The target was a DUF503 domain-containing protein from Thermodesulfobium, possibly just one domain of it: MIRTCLIEFELYFPYIVSIKEHRKIMQAIISNIKKQNISVLEILNKNIRSSTLYLSAVKENEVDIHRLYDYYINFFLDRPDIRLISYNIEIY

The starting binder was a nanobody (VHH) of 115 residues: QVQLQESGGGLVQAGGSLRLSCAASGSTFGINIATWYRQAPGKQREWVATMYANGDTIYASSVEGRFTLSRDNAKNTVYLQMNSLKPEDTAVYYCNLILGVTRYWGQGTQVTVSS

Predicted complex (target, then binder):
């Protein structure tokens, strides 16, 4: 009934030329995710044009977990400044 | 059960070409995202190229113009055509497919480019 998840997004940033640009984009996204009562952590890579974003949440049921997952998959697919290159979820 | 089979690797001289294949079996879903990564000994895994369901492709700058993704939807297979190979392309190449909403990894295939 109550479910938790760990969501992973592999992100690519085709148009940035500096870590400052990367941080500006992701700071806004991460701030909004935190406002949704979702735990979020970005792991930076050596390449400034890529990163891994982890999300975790507690929901009343598995359907709400899948709705959350689908929402952010489409969020990243629809952006012009970020390319979603892979994703995964573990549900507990 | 879903399994990915990578093939097409091997030893090639600099300037040569190889075509990698990644075939999915056991899935009722088509490929939503196909991504190739590579990892050289002692280095972190590196993104190479991605193809989306609509056919759009993006490439790492180190391979753009030399590598081309393609797919055969009937066979649930993606291909990475690697031309003008350089010694620095030497790595184990890993196929990563999103089938439906689930991520699957291939076992890796070795590519070695001699000078």
């Amino acid at each position: 009934m109550i479910r938790t998840c760990l969501i992973e997004f592999e992100l690519y940033f085709p148009y940035i030329v500096s870590i400052k640009e990367h941080r500006k984009i992701m700071q806004a996204i991460i701030s909004n995710i935190k406002k949704q009562n979702i735990s979020v952590l970005e792991i930076l890579n050596k390449n400034i044009r890529s990163s891994t974003l982890y999300l975790s949440a507690v929901k009343e049921n598995e359907v709400d977990i899948h709705r959350l997952y689908d929402y952010y998959i489409n969020f990243f697919l629809d952006r012009p400044d970020i390319r979603l290159i892979s994703y995964n979820i573990e549900i507990y | 059960q879903v399994q990915l089979q990578e093939s097409g690797g091997g030893l090639v001289q600099a300037g040569g070409s190889l075509r990698l294949s990644c075939a999915a079996s056991g899935s009722t879903f088509g490929i939503n995202i196909a991504t190739w990564y590579r990892q050289a000994p002692g280095k972190q895994r590196e993104w190479v190229a991605t193809m989306y369901a609509n056919g759009d492709t993006i490439y790492a700058s180190s391979v753009e113009g030399r590598f081309t993704l393609s797919r055969d939807n009937a066979k649930n297979t993606v291909y990475l055509q690697m031309n003008s190979l350089k010694p620095e392309d030497t790595a184990v190449y890993y196929c990563n497919l999103i089938l439906g909403v689930t991520r699957y990894w291939g076992q890796g295939t070795q590519v070695t480019v001699s000078s």

The site lay mostly on the target's strands, which supplied Glu8, Glu10, Tyr12 and the stretch from Arg83 to Ile89. His66, Tyr69, Asp70 and Leu77 came from helices, and Lys46 from a loop. Numbering is sequential along each chain and follows no antibody scheme. Nothing here was measured: the structures were computed, and every outcome was inferred from them.

In the starting model, the nanobody's CDR1 placed Ile33 against target Tyr87 and hydrogen-bonded through Thr35 to the backbone of Ile85. Framework Trp47 rested on target Tyr12 and Ile85. From CDR2, Thr50 touched target Ile85, Ile58 lay against Arg83, and Tyr52 packed on Leu77 and Leu84 while hydrogen-bonding to the Leu84 backbone. From CDR3, Asn96 hydrogen-bonded to target Ser86, Ile98 met Tyr87, and Arg103 formed a salt bridge with Glu8 while leaning on Tyr87 and Asn88. This design was the first running best.

## Mutant 1: I58W and I98M

I58W with I98M greatly reduced predicted binding. The binder's isoleucines had packed against target Arg83 and Tyr87, respectively, and the mutant could not be placed reliably on the target. A bulky indole or a flexible methionine may have fitted these surfaces less well than a compact, branched side chain.

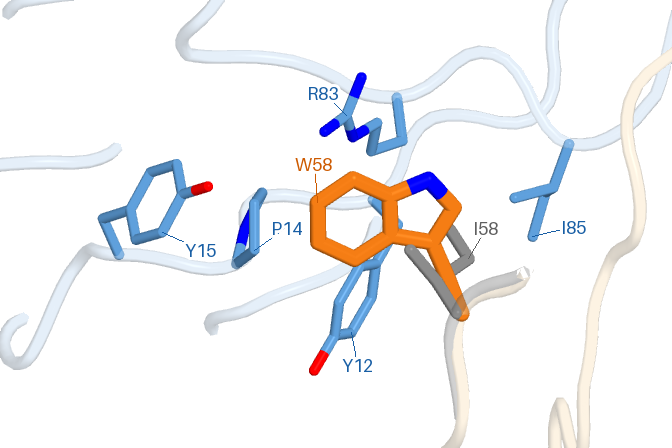
I58W overlaid on the earlier pose near target Tyr12, Arg83 and Ile85, with the old side chain gray, the new one orange and target residues blue. Each close-up shows one of several predicted models, with close polar atoms joined by dashes; the text goes by what most predictions agree on, which may be fewer bonds.

## Mutant 2: I58Y and I98G

The predicted effect of I58Y and I98G was strongly negative. No dependable pose emerged. Glycine removed the CDR3 side chain that had met target Tyr87 and probably loosened the loop, while tyrosine put a ring where isoleucine had touched Arg83. Either could have been responsible.

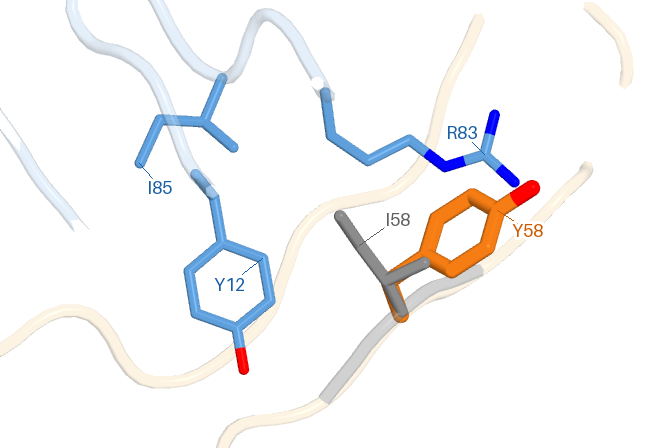
I58Y superimposed on the earlier pose, beside target Tyr12, Arg83 and Ile85.

## Mutant 3: N96T and R103Y

Combining N96T and R103Y gave a much poorer predicted binder. Its placement was uncertain. Threonine shortened the CDR3 residue that had hydrogen-bonded to target Ser86, and tyrosine could not reproduce arginine's salt bridge with Glu8. The lost charge was a plausible cause, although it was not tested alone.

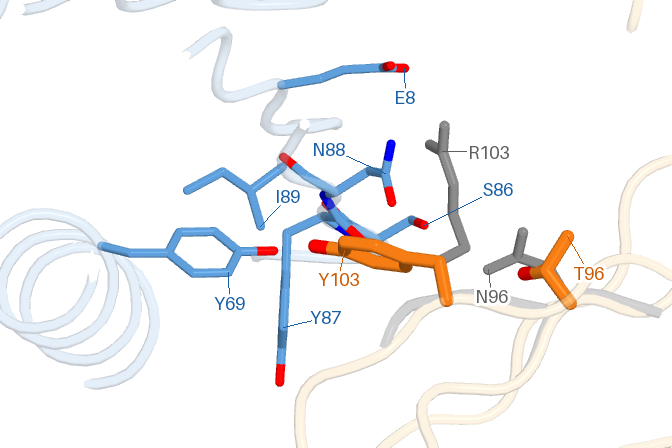
R103Y and N96T set on the earlier pose, with target Glu8, Ser86, Tyr87 and Asn88.

## Mutant 4: T35S and T50R

T35S and T50R together were expected to hurt badly. Both binder threonines had faced target Ile85, Thr35 bonding to its backbone and Thr50 packing against it. Serine kept a hydroxyl, but arginine brought a long, charged side chain to a hydrophobic contact near target Arg83. That mismatch might explain why no convincing complex formed.

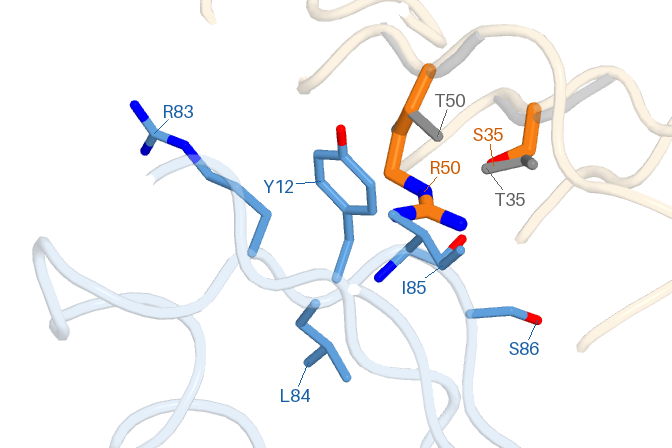
T50R and T35S overlaid on the earlier pose, along target Arg83, Leu84 and Ile85.

## Mutant 5: Y59F and I98L

With Y59F and I98L, predicted binding fell sharply. Tyr59 in CDR2 had only grazed target Tyr12, and leucine preserved the hydrophobic character of the residue facing Tyr87, yet the pose became unreliable. The old contacts did not readily explain so large a response to such conservative mutations.

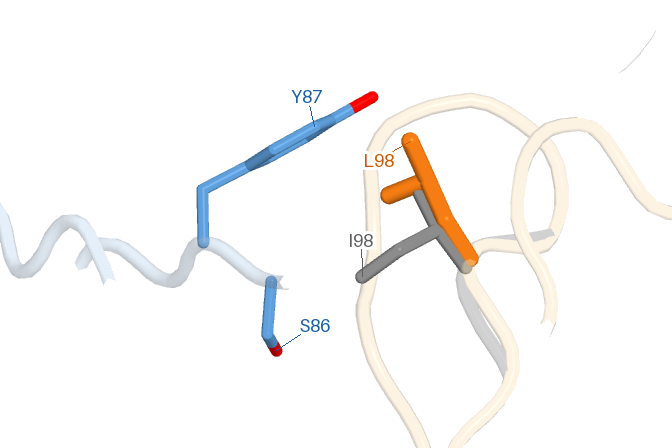
I98L placed on the earlier pose, next to target Ser86 and Tyr87.

## Mutant 6: I33Y and Y59N

The mutant carrying I33Y and Y59N was a far poorer predicted binder. It had no well-defined position on the target. A tyrosine in CDR1 may have crowded target Tyr87, where Ile33 had packed. Binder Tyr59 had contributed little direct contact, though losing its ring could have disturbed the nanobody itself.

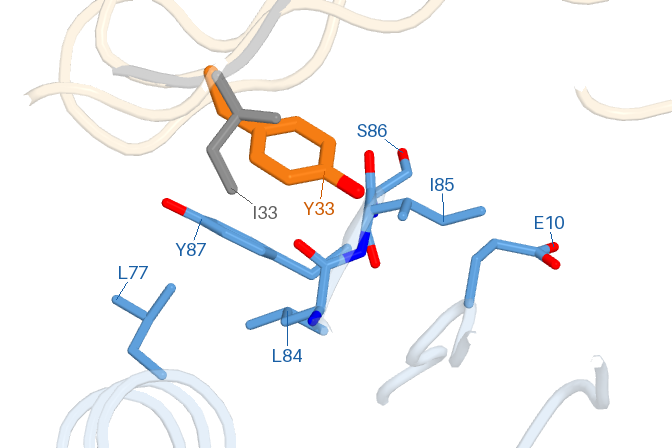
I33Y superimposed on the earlier pose, among target Leu77, Leu84, Ile85 and Tyr87.

## Mutant 7: I58L and R103K

I58L paired with R103K had a large negative predicted effect. Leucine retained the hydrophobicity facing target Arg83, and lysine retained the charge facing Glu8, but the complex could not be modelled with confidence. Side-chain shape may have mattered; the contacts offered no firmer explanation.

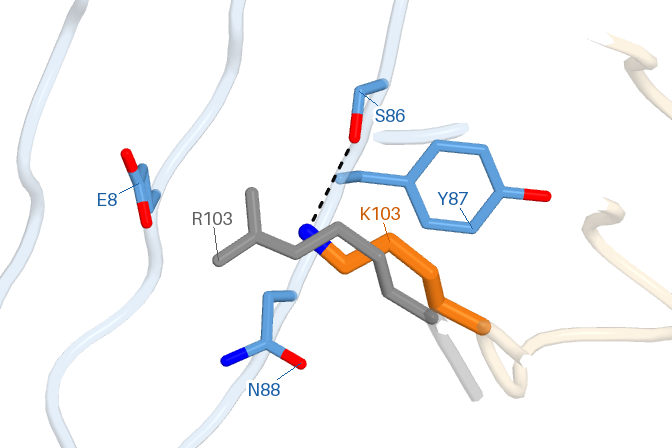
R103K beside target Glu8, Ser86, Tyr87 and Asn88.

## Mutant 8: Y52R and N96K

Predicted binding was severely reduced by Y52R and N96K. Binder Tyr52 had combined packing on target Leu77 and Leu84 with a backbone hydrogen bond, and Asn96 had bonded to Ser86. No credible pose remained, perhaps because long, charged side chains were costly to bury against this uncharged patch.

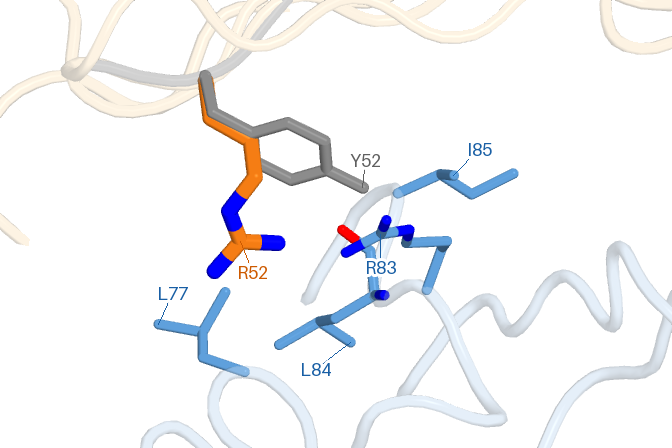
Y52R overlaid on the earlier pose, facing target Leu77, Arg83, Leu84 and Ile85.

## Mutant 9: I33M and R103H

I33M and R103H were expected to hurt considerably, so the starting design remained the running best. The binding arrangement was unresolved. Methionine changed the shape of the CDR1 contact with target Tyr87, while histidine, shorter than arginine and mostly neutral, was probably a weak partner for Glu8.

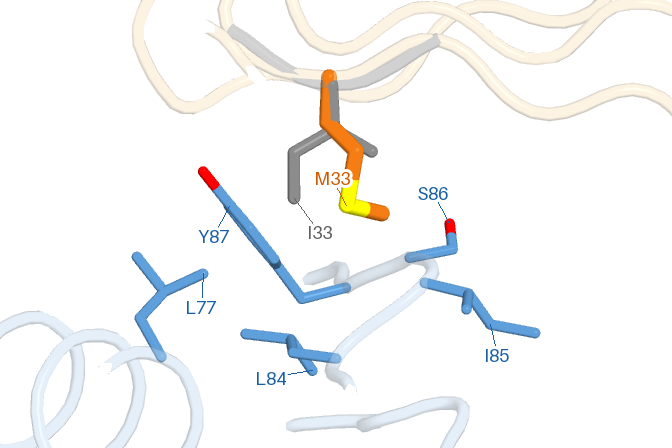
I33M set on the earlier pose, near target Leu84, Ile85 and Tyr87.

## Mutant 10: I98V and V101R

I98V with V101R improved predicted binding, and this mutant became the running best. In CDR3, Val101 had merely brushed target Tyr69, Asp70 and Tyr87. Arg101 reached the helix, forming a salt bridge with Asp70, hydrogen-bonding to the side chain and backbone of His66, and packing on His66 and Tyr69. Its own backbone also bonded to Tyr69.

The smaller Val98 packed on target Ser86 as well as Tyr87. Elsewhere, binder Asn32 gained a hydrogen bond to Tyr87, and the Arg103 backbone gained one to Asn88. Arginine's reach and charge seemed well suited to the helix, but the two mutations shared the credit.

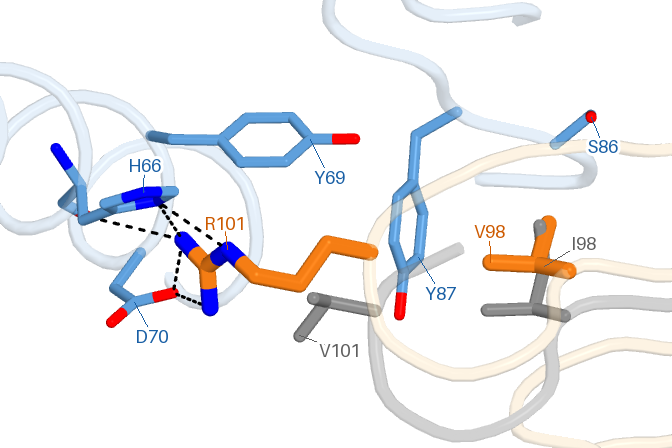
V101R and I98V with target His66, Tyr69, Asp70, Ser86 and Tyr87.

## Mutant 11: V98P and R103K

Adding V98P and R103K to the new running best had a strongly negative predicted effect. The pose was no longer trustworthy. Binder Val98 had packed on target Ser86 and Tyr87, and proline, which restricts the backbone and lacks an amide hydrogen, may have distorted CDR3. Lysine kept the charge that had paired with Glu8.

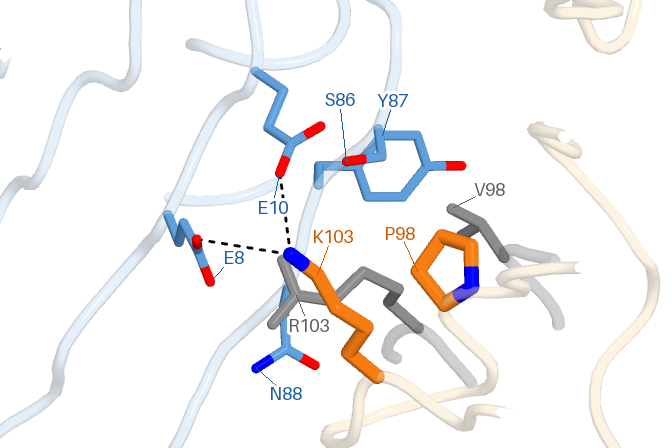
R103K and V98P near target Glu8, Ser86, Tyr87 and Asn88.

## Mutant 12: N32S and R101N

N32S and R101N made a much poorer predicted binder. Both shortened polar side chains: Asn32 in CDR1 had bonded to target Tyr87, and Arg101 had spanned His66, Tyr69 and Asp70. Asparagine could not supply the salt bridge, which may have contributed to the lack of a reliable pose.

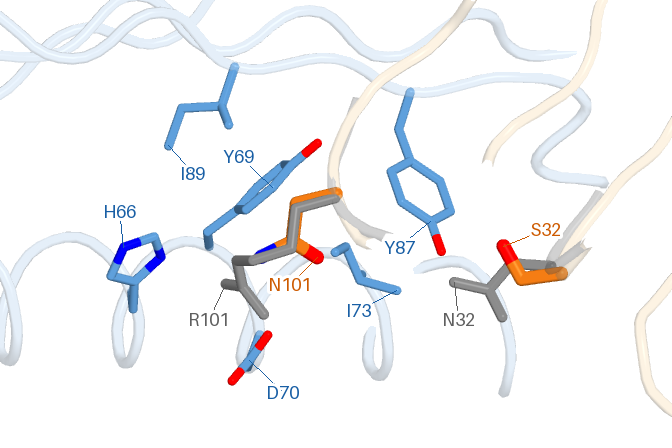
R101N and N32S overlaid on the earlier pose, with target His66, Tyr69, Asp70 and Tyr87.

## Mutant 13: V98F and R101F

Predicted binding dropped steeply with V98F and R101F. No confident placement was found. Phenylalanine may have been too large for the space binder Val98 occupied against target Ser86 and Tyr87, and at position 101 it offered neither a charge for Asp70 nor side-chain hydrogen bonds for His66.

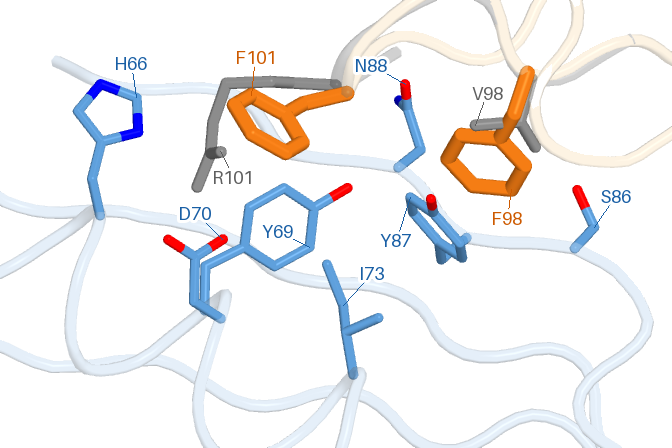
R101F and V98F superimposed on the earlier pose, by target His66, Asp70, Ser86 and Tyr87.

## Mutant 14: R101K and R103K

R101K and R103K reduced predicted binding, though less drastically. Binder Lys103 kept the salt bridge with target Glu8 and the contacts with Asn88, showing that lysine could fill this role in the model. Lys101 retained the Asp70 salt bridge, the Tyr69 contacts and a hydrogen bond to His66, but lost the packing on His66 and the bond to its backbone. Charge seemed sufficient to hold the pose, with arginine's broad guanidinium group probably providing the fuller fit.

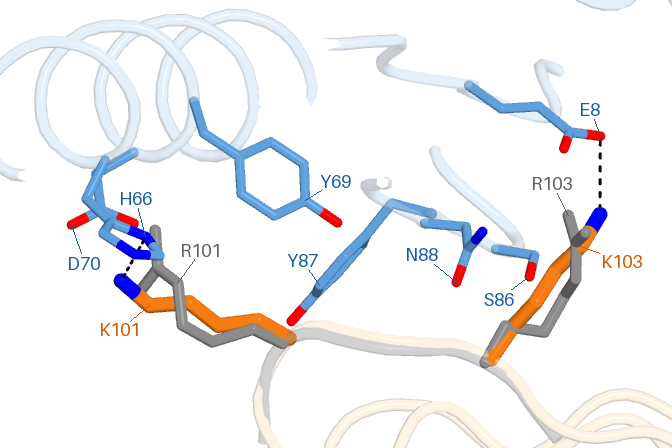
R101K and R103K with target Glu8, His66, Tyr69, Asp70 and Asn88.

## Mutant 15: R101T and R103L

The pair R101T and R103L was expected to hurt greatly. It removed the CDR3 charges that had paired with target Asp70 and Glu8, and no dependable complex was obtained. The contrast with the double lysine mutant suggested that positive charge helped to locate this loop.

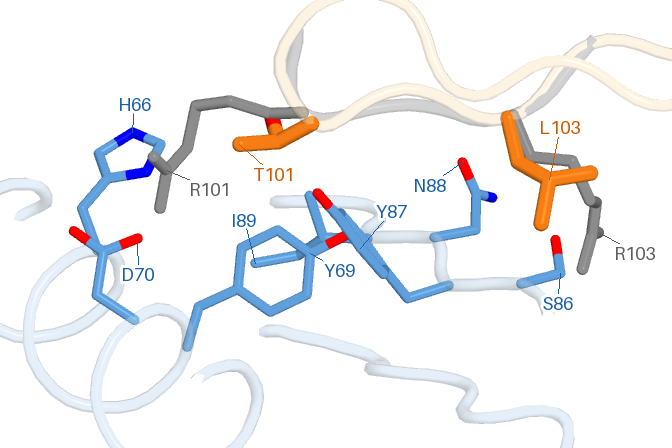
R101T and R103L placed on the earlier pose, near target His66, Asp70, Tyr87 and Asn88.

## Mutant 16: T35R and R101A

For T35R with R101A, the predicted effect was heavily negative. The mutant's position was uncertain. Alanine gave up the side chain that had engaged target His66 and Asp70, while arginine may have been too long to replace binder Thr35 against the Ile85 backbone.

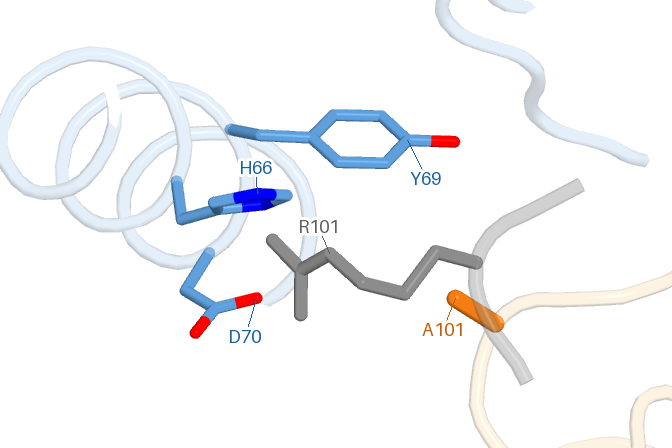
R101A opposite target His66, Tyr69 and Asp70.

## Mutant 17: G100P and R103V

G100P and R103V yielded a far poorer predicted binder. Binder Gly100 had made only glancing contact with target Tyr87, but proline could have prevented the turn CDR3 needed. Valine also abolished the charge facing Glu8. Either might account for the absence of a clear pose.

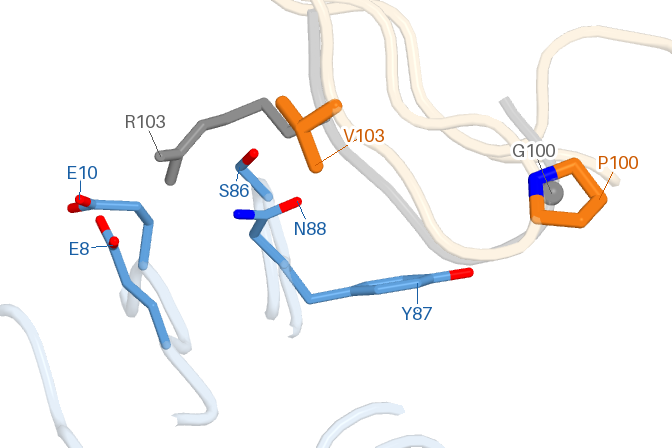
R103V and G100P overlaid on the earlier pose, beside target Glu8, Tyr87 and Asn88.

## Mutant 18: N96V and T102Y

With N96V and T102Y, predicted binding was improved, and both mutations entered the running best. In CDR3, Thr102 had only skimmed target Tyr87, Asn88 and Ile89, whereas Tyr102 packed on Ile89, a reasonable hydrophobic partner for its ring. Val96 lost the hydrogen bond to Ser86 and made no consistent target contact, so that bond was dispensable here. The new packing may have driven the gain, but an effect of valine on the nanobody's own structure could not be excluded.

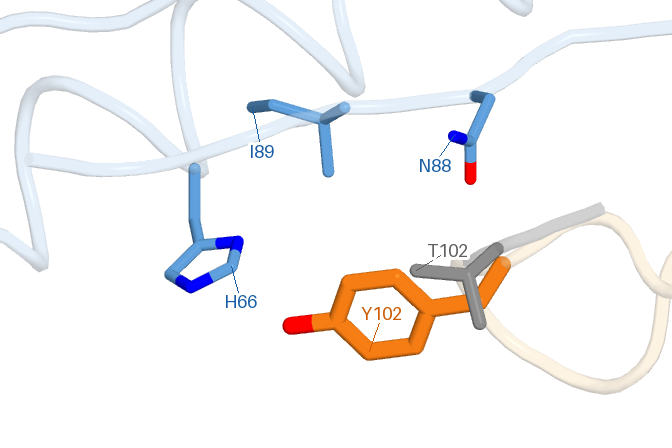
T102Y with target His66, Asn88 and Ile89.

## The overall best

Mutant 18 was the best design, carrying N96V, I98V, V101R and T102Y. It was a far better predicted binder than the start, and its interface was modelled with confidence.

Its sequence was: QVQLQESGGGLVQAGGSLRLSCAASGSTFGINIATWYRQAPGKQREWVATMYANGDTIYASSVEGRFTLSRDNAKNTVYLQMNSLKPEDTAVYYCVLVLGRYRYWGQGTQVTVSS

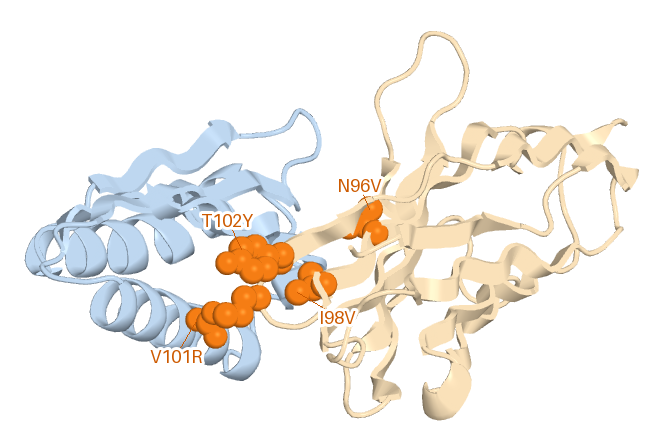
The whole final complex, with the target pale blue, the binder pale orange and side chains differing from the start as orange spheres.

## What this target wants from a binder

The predictions favored hydrophobic packing and backbone hydrogen bonds along the target's Arg83 to Ile89 stretch. The binder's compact Ile33 covered Leu84, Ile85 and Tyr87, Val98 met Ser86 and Tyr87, and Ile58 met Arg83. Aromatic side chains served at Trp47 against Tyr12 and Ile85, Tyr52 against Leu77 and Leu84, and Tyr102 against Ile89. Small polar residues supplied hydrogen bonds, Thr35 to the Ile85 backbone and Asn32 to Tyr87.

They also favored positive charge at binder positions 101 and 103, facing target Asp70 and Glu8. Arginine at both was preferable to lysine at both, with the clearest structural advantage at 101, where it engaged His66 more fully.

The changes to avoid, by these predictions, were removing those charges, adding bulky rings at 33, 58 or 98, introducing long charged residues at 35, 50, 52 or 96, and putting proline at 98 or 100. Even conservative substitutions sometimes fared badly. Because every mutant carried two mutations, these preferences remained inferences about individual positions.